Student: The binder covers a helix and a neighbouring strand on cyclic pyranopterin monophosphate synthase from Bordetella pertussis.

The target reads: MSTTPTLSHLDESGQIRMVDVGHKTDTDRVAIARGSVRMNATAYGLLTQPGQGKGEVLNTARVAAVLAAKRCAELIPLCHSLPLAFVGIDFELDEAAHSVHIRATCRTQYKTGVEMEAMTACSVAALTIYDMCKAADKGIVIEQIRLQYKAGGKSGEWRND

The starting minibinder, of 70 residues, reads: GYDPEKEAAYLVQLSENDSLVFIVDKETGESLQVFPNPEEAEEEGAEIKPPEEITGENADFIKRLIEKLR

Here is the predicted structure of the unmutated complex.
Amino acid sequence: MSTTPTLSHLDESGQIRMVDVGHKTDTDRVAIARGSVRMNATAYGLLTQPGQGKGEVLNTARVAAVLAAKRCAELIPLCHSLPLAFVGIDFELDEAAHSVHIRATCRTQYKTGVEMEAMTACSVAALTIYDMCKAADKGIVIEQIRLQYKAGGKSGEWRND
Amino acid sequence: GYDPEKEAAYLVQLSENDSLVFIVDKETGESLQVFPNPEEAEEEGAEIKPPEEITGENADFIKRLIEKLR
């Protein structure tokens, strides 16, 4: 009898096995991912400049994140394709740390959870902020991309405190 | 949440089977939210418009971004 965790998508012999979900029923699923983009004072100042700078970067990052969530199964080979009911991307500007904190929320009504979609959306939002700010700071660091919260399905609620 | 007093919704068709709905602040033209498909925006009560009608301070940028995505 095994009580230890195993790697996802692998059977006990180490071969690739995706979870068969064909007989499961749809349930409401939510996941929240977080991450941060830390930059120098110059890049942060340009990003937060009133007018077009802030809107241009954050709008582009939000669009990129939504597209990434929709295409997650194309990027992460062993994830199931699923319909997204909601993708929300929120940004918090942190002047003391010269950072943008990202929160990506995904919801579905489906047979599997949406944590990979939220993680992918957060990651691509961060990459987009990097791309648009990199002329002012080549040393931008994307930090702490992680799952914050998930709920739904048989496992219920999980939270990263 | 969608506020029809302050926000407008615009459909962007990216390909035959792929679209987005931008929720835009009517005064500034900033994208406030992006829905992954029109059905979800309609469930929130959005009256969806063509993207050529986007107005506001950032409208030109959003329109150019939309063209890049197509």

How is each step judged?

Tutor: Every effect comes from how a modelled interface is rated, so structures and outcomes alike are computed, not measured. Each step mutates the best design so far, the template, and is compared with it.

Student: What do S31Q, P36E and I62Q do to the binder?

Tutor: Its S31 makes backbone hydrogen bonds to the target's N59 and R62, P36 rests on target K70 and L84, and I62 on target N59. The trio is predicted to be harmless, with no gain, so the template stays. Q31 hydrogen-bonds to R62 and E36 to the backbone of target F86, perhaps offsetting the lost backbone bonds at 31 and looser contact at 62.

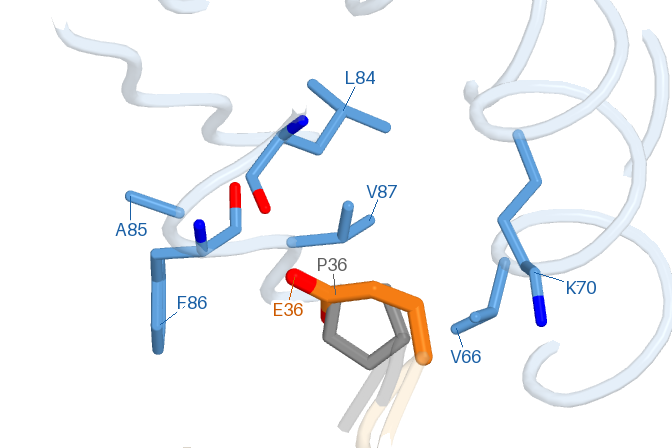
P36E beside target K70, L84 and F86, with the old side chain gray, the new one orange and target residues blue. Each close-up shows one of several predicted models, with close polar atoms joined by dashes; the text goes by what most predictions agree on, which may be fewer bonds.

Student: And S31I, Q33E and D60E?

Tutor: S31 lies against target N59, Q33 grazes target R62 and F86, and D60 has no lasting contact. The predicted effect is neutral, and nothing is kept. I31 still leans on N59 but lacks the backbone bonds; new packing of binder L14 and L69 against target L67 may compensate.

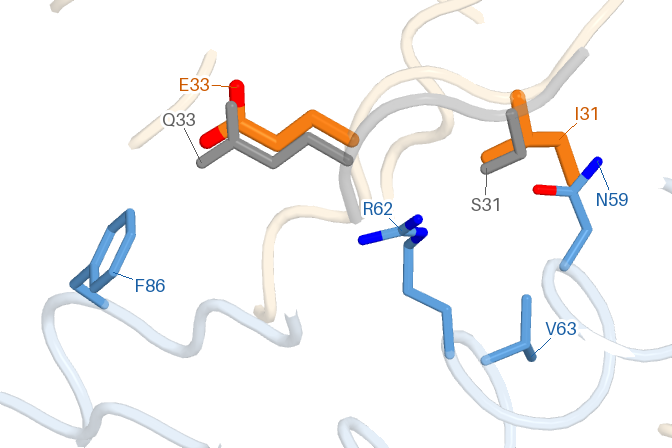
S31I and Q33E with target N59, R62, V63 and F86.

Student: What about Y10I, S19Y and F61A?

Tutor: Y10 has no steady partner, S19 makes a backbone hydrogen bond to target K70, and F61 rests on target E56. This step is predicted to be harmful. No reliable bound arrangement emerges, so contacts cannot say which mutation is responsible.

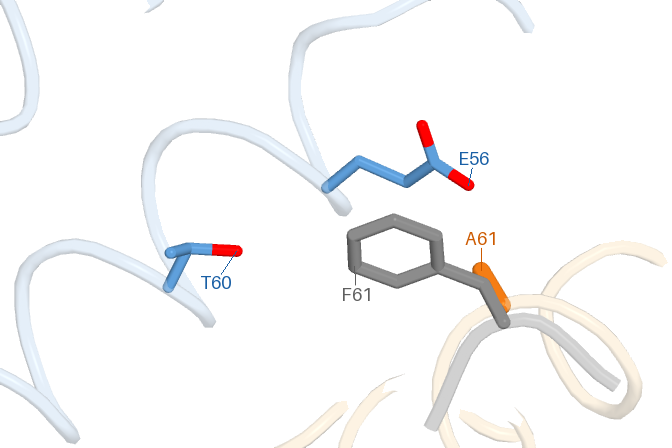
F61A with target E56 and T60.

Student: How do E30D, S31I and E57K fare?

Tutor: All sit in loops: E30 brushes target G55 and N59, S31 bonds to target N59 and R62, and E57 makes no regular contact. Together they are predicted to be very helpful, giving a new template. I31 retains the backbone bonds this time. Binder L20 gains packing on target K70 and V34 on target V63, though I62 and L69 each lose a contact. The binder's strands may sit more snugly, but no single mutation can take the credit.

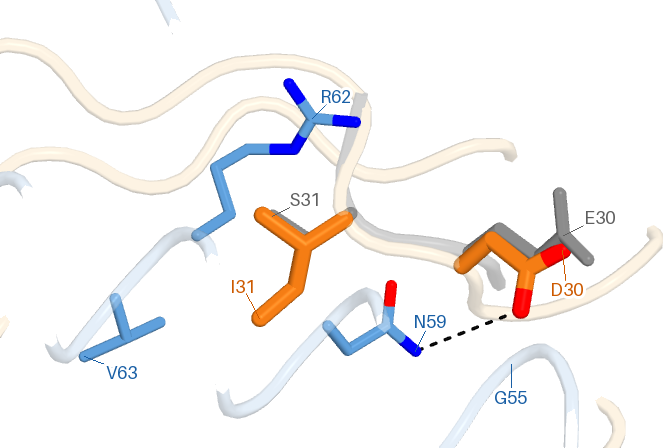
S31I and E30D with target G55, N59, R62 and V63.

Student: What comes of I48L and K49R?

Tutor: Neither loop residue has a stable contact with the target. The pair is predicted to be helpful and joins the template. The replacements have no such contact either, so the interface does not explain the gain.

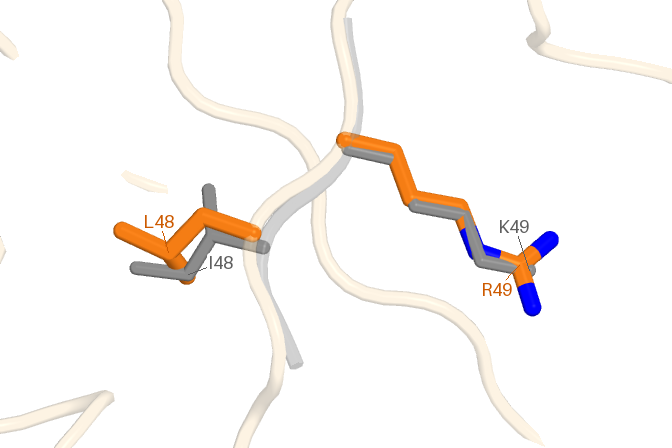
I48L and K49R on the binder.

Student: And L20I?

Tutor: L20, on the second strand, lies against target L67 and K70. The prediction is that this is probably harmful, so leucine stays. Isoleucine reaches the same partners; its branch nearer the backbone may fit them less well.

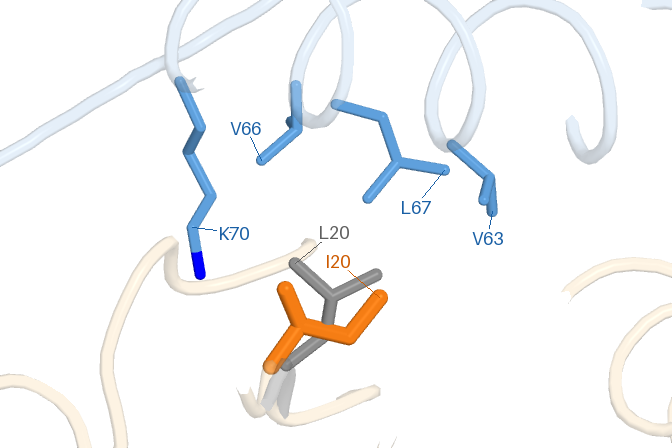
L20I with target V63, V66, L67 and K70.

Student: What does F61H do?

Tutor: F61, on the second helix, leans on target E56. Histidine is predicted to be harmless but no better, and is not adopted. It keeps that packing and hydrogen-bonds to the E56 backbone and target T60, while binder I31 loses its bond to target R62. Another flat ring seems an adequate substitute.

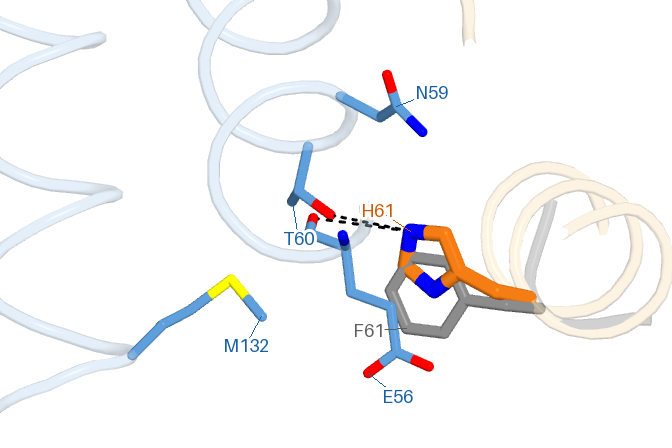
F61H with target E56, N59 and T60.

Student: How about L32Y?

Tutor: L32, on the third strand, only skims target R62. The mutation is predicted to be harmless, leaving the template as it is. Tyrosine also just skims R62, so its ring apparently finds nothing to engage.

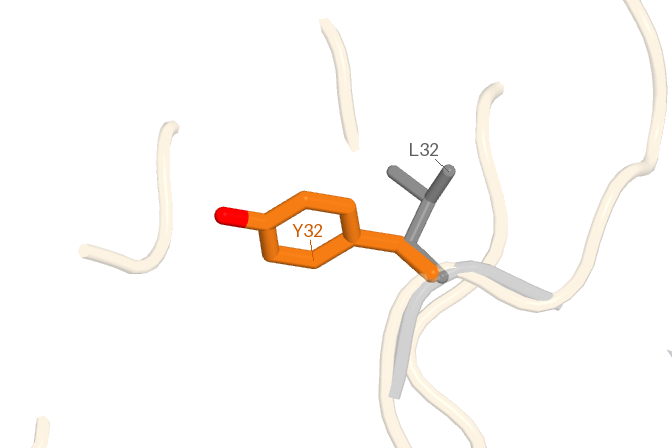
L32Y on the binder.

Student: And D30E with Q33E?

Tutor: D30 lightly touches target G55 and N59, as Q33 does target R62 and F86. Here the predicted effect is harmful. Both glutamates stay peripheral, but binder I31 loses its backbone bonds and L20 leaves target K70. The longer side chain at 30 may unsettle the loop, though Q33E could contribute: those bonds also vanish in the earlier step containing it.

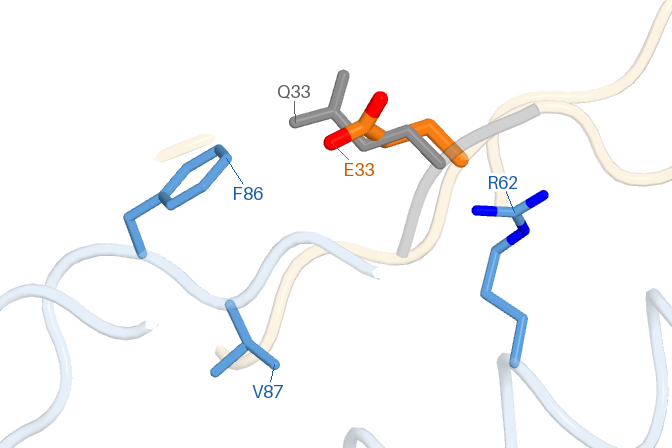
Q33E with target R62, F86 and V87.

Student: What happens with F22L and P36K?

Tutor: F22 covers target V63, while P36 nestles against target K70, L84 and V87. The combination is predicted to be very harmful. L22 hardly reaches V63, and K36 bonds to the L84 backbone while binder N37 stops doing so. Thinner hydrophobic cover, a flexible positive side chain beside K70, or both could be to blame.

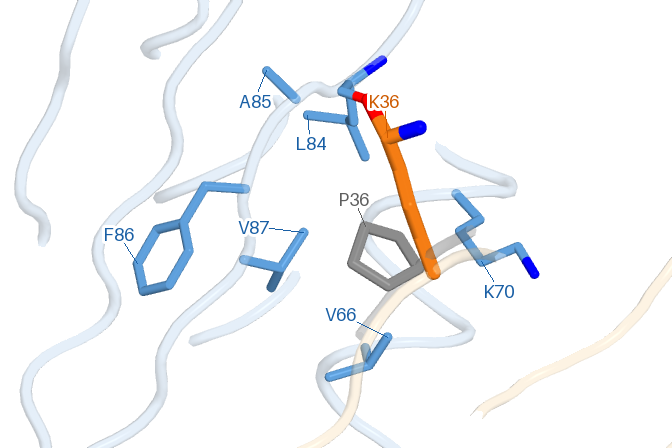
P36K with target K70, L84, A85 and V87.

Student: What about L32D?

Tutor: L32 has only its glancing contact with target R62. Aspartate is predicted to be slightly helpful and enters the template. It too only grazes R62, but binder D30 gains a hydrogen bond to target N59. That bond, or a negative charge near the arginine, may supply what tyrosine does not.

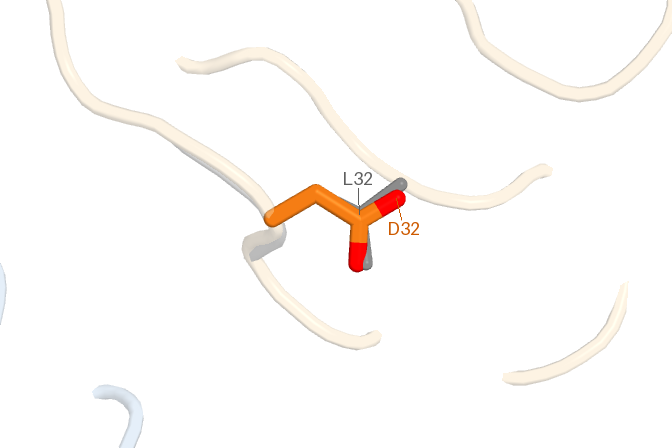
L32D on the binder.

Student: And D30E with F61A?

Tutor: D30 now bonds to target N59, and F61 rests on target E56. These changes are predicted to be harmful. E30 loses the bond, A61 scarcely reaches E56, and binder L69 shifts from target L67 to V63. Both the longer acid and the missing ring are plausible causes.

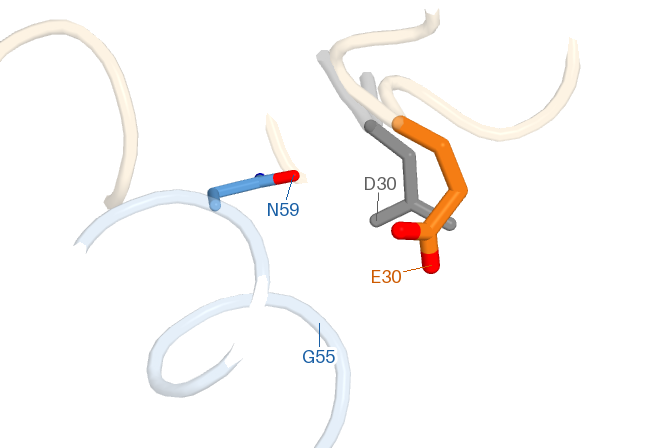
D30E with target G55 and N59.

Student: How do D30S and P36I fare?

Tutor: D30 holds target N59, and P36 combines its packing with a backbone bond to target K70. The pair is predicted to be harmful. S30 merely brushes N59. I36 spreads over target L84 through V87, yet the backbone bonds from both 36 and binder S19 to K70 disappear. Broader packing seemingly cannot repay the lost bonds.

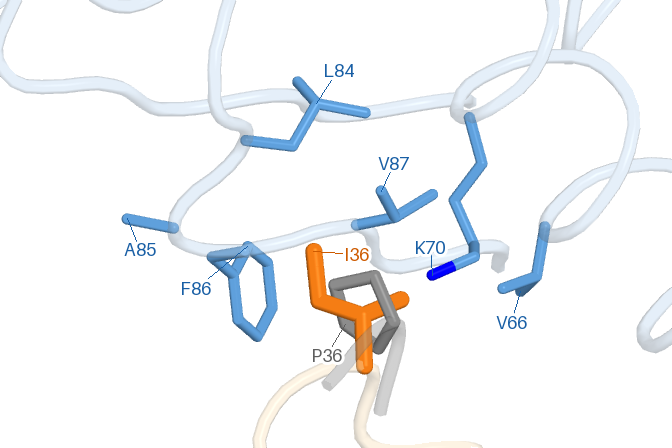
P36I with target K70, L84, A85, F86 and V87.

Student: What does G29S do?

Tutor: G29, in a loop, sits at the fringe of target N59. Serine is predicted to be harmless, without benefit, so glycine stays. It remains at the fringe; binder D30 loses its bond to N59 and L69 its contact with target L67, suggesting that neither is essential.

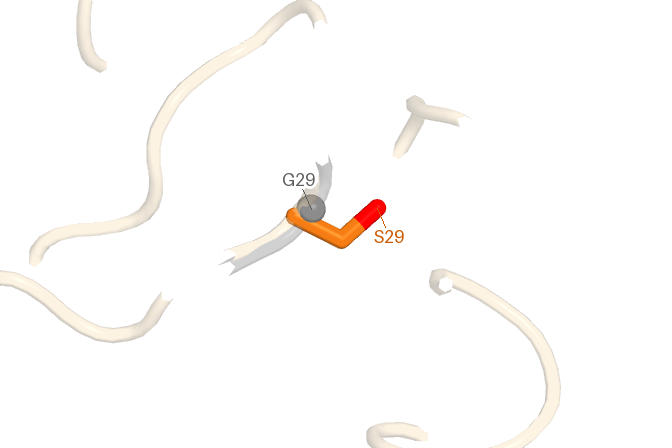
G29S on the binder.

Student: And D18I, I31Q and L69W?

Tutor: D18 forms salt bridges with target K70 and R71, I31 bonds to target N59 and R62, and L69 meets target L67. The predicted result is very harmful. The binder can no longer be placed with confidence. Isoleucine cannot form salt bridges and tryptophan may be too bulky, but those explanations rest on chemistry alone.

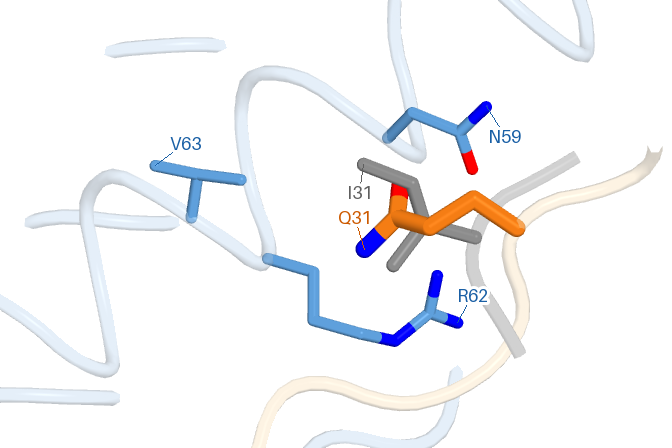
I31Q with target N59, R62 and V63.

Student: What comes of F22L and F61V?

Tutor: F22 lies over target V63 and F61 against target E56. Replacing both is predicted to be very harmful. V61 still contacts E56, whereas L22 again almost loses V63, and binder D30 lets go of target N59. F22L recurs in two large setbacks, which makes it a suspect, although it is not tested alone.

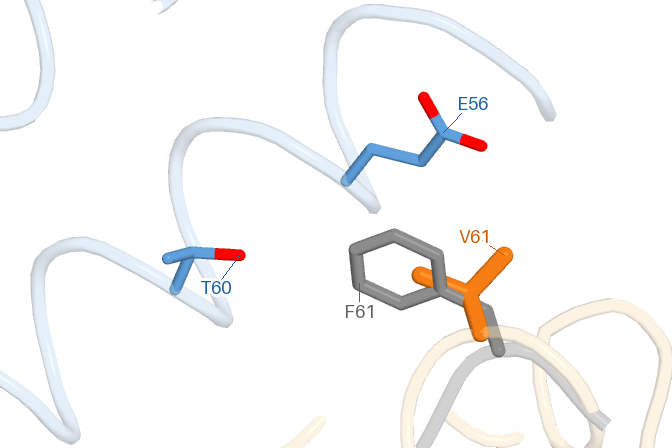
F61V with target E56 and T60.

Student: How about S19W?

Tutor: S19, on the second strand, has a backbone bond to target K70. Tryptophan is predicted to be harmful. That bond survives, but binder L20 parts from K70, P36 from target V87, and D30 loses its bond to target N59. The large ring may nudge the binder out of its seat.

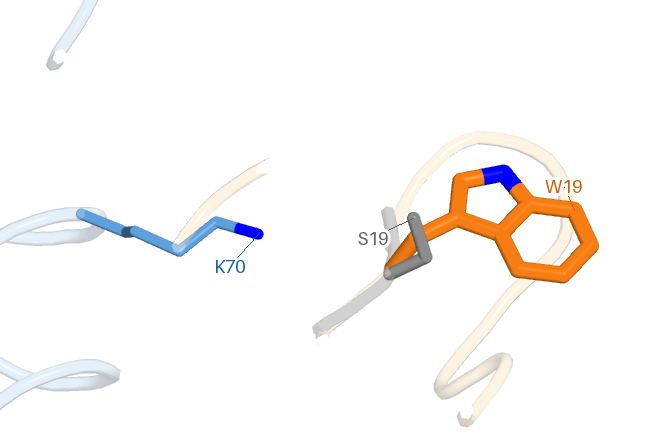
S19W with target K70.

Student: Which design is best overall?

Tutor: The template carrying E30D, S31I, L32D, I48L, K49R and E57K. Together these are predicted to be very helpful relative to the start, and the interface is modelled with confidence.

Its sequence is: GYDPEKEAAYLVQLSENDSLVFIVDKETGDIDQVFPNPEEAEEEGAELRPPEEITGKNADFIKRLIEKLR

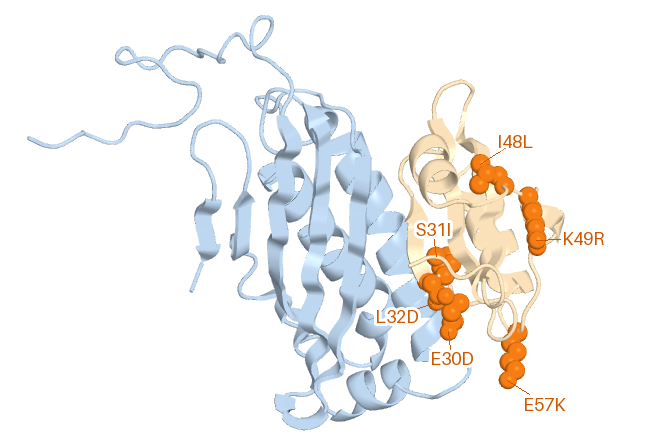
The final complex, with the target pale blue, the binder pale orange and side chains that differ from the start as orange spheres.

Student: So what does this target want from a binder?

Tutor: The predictions favor hydrophobic cover along its helix: binder L20, F22, V34 and L69 over target V63, V66 and L67, with L65 on target T60 and a ring, phenylalanine or histidine, at 61 against target E56. Polar contacts frame this patch. Acidic D18 faces target K70 and R71, backbone bonds tie S19 and P36 to K70 and I31 to target N59 and R62, and N37 bonds to the backbone of target L84. Short acids are favored at binder positions 30 and 32, near N59 and R62.

The predictions disfavor bulk at 19 and probably isoleucine at 20. With less certainty, because the mutations come in groups, they also argue against shrinking the rings at 22 and 61, replacing D30, or removing the charge at 18. None of the steps replacing P36 brings a gain, even with added contacts, so proline remains the favored choice there.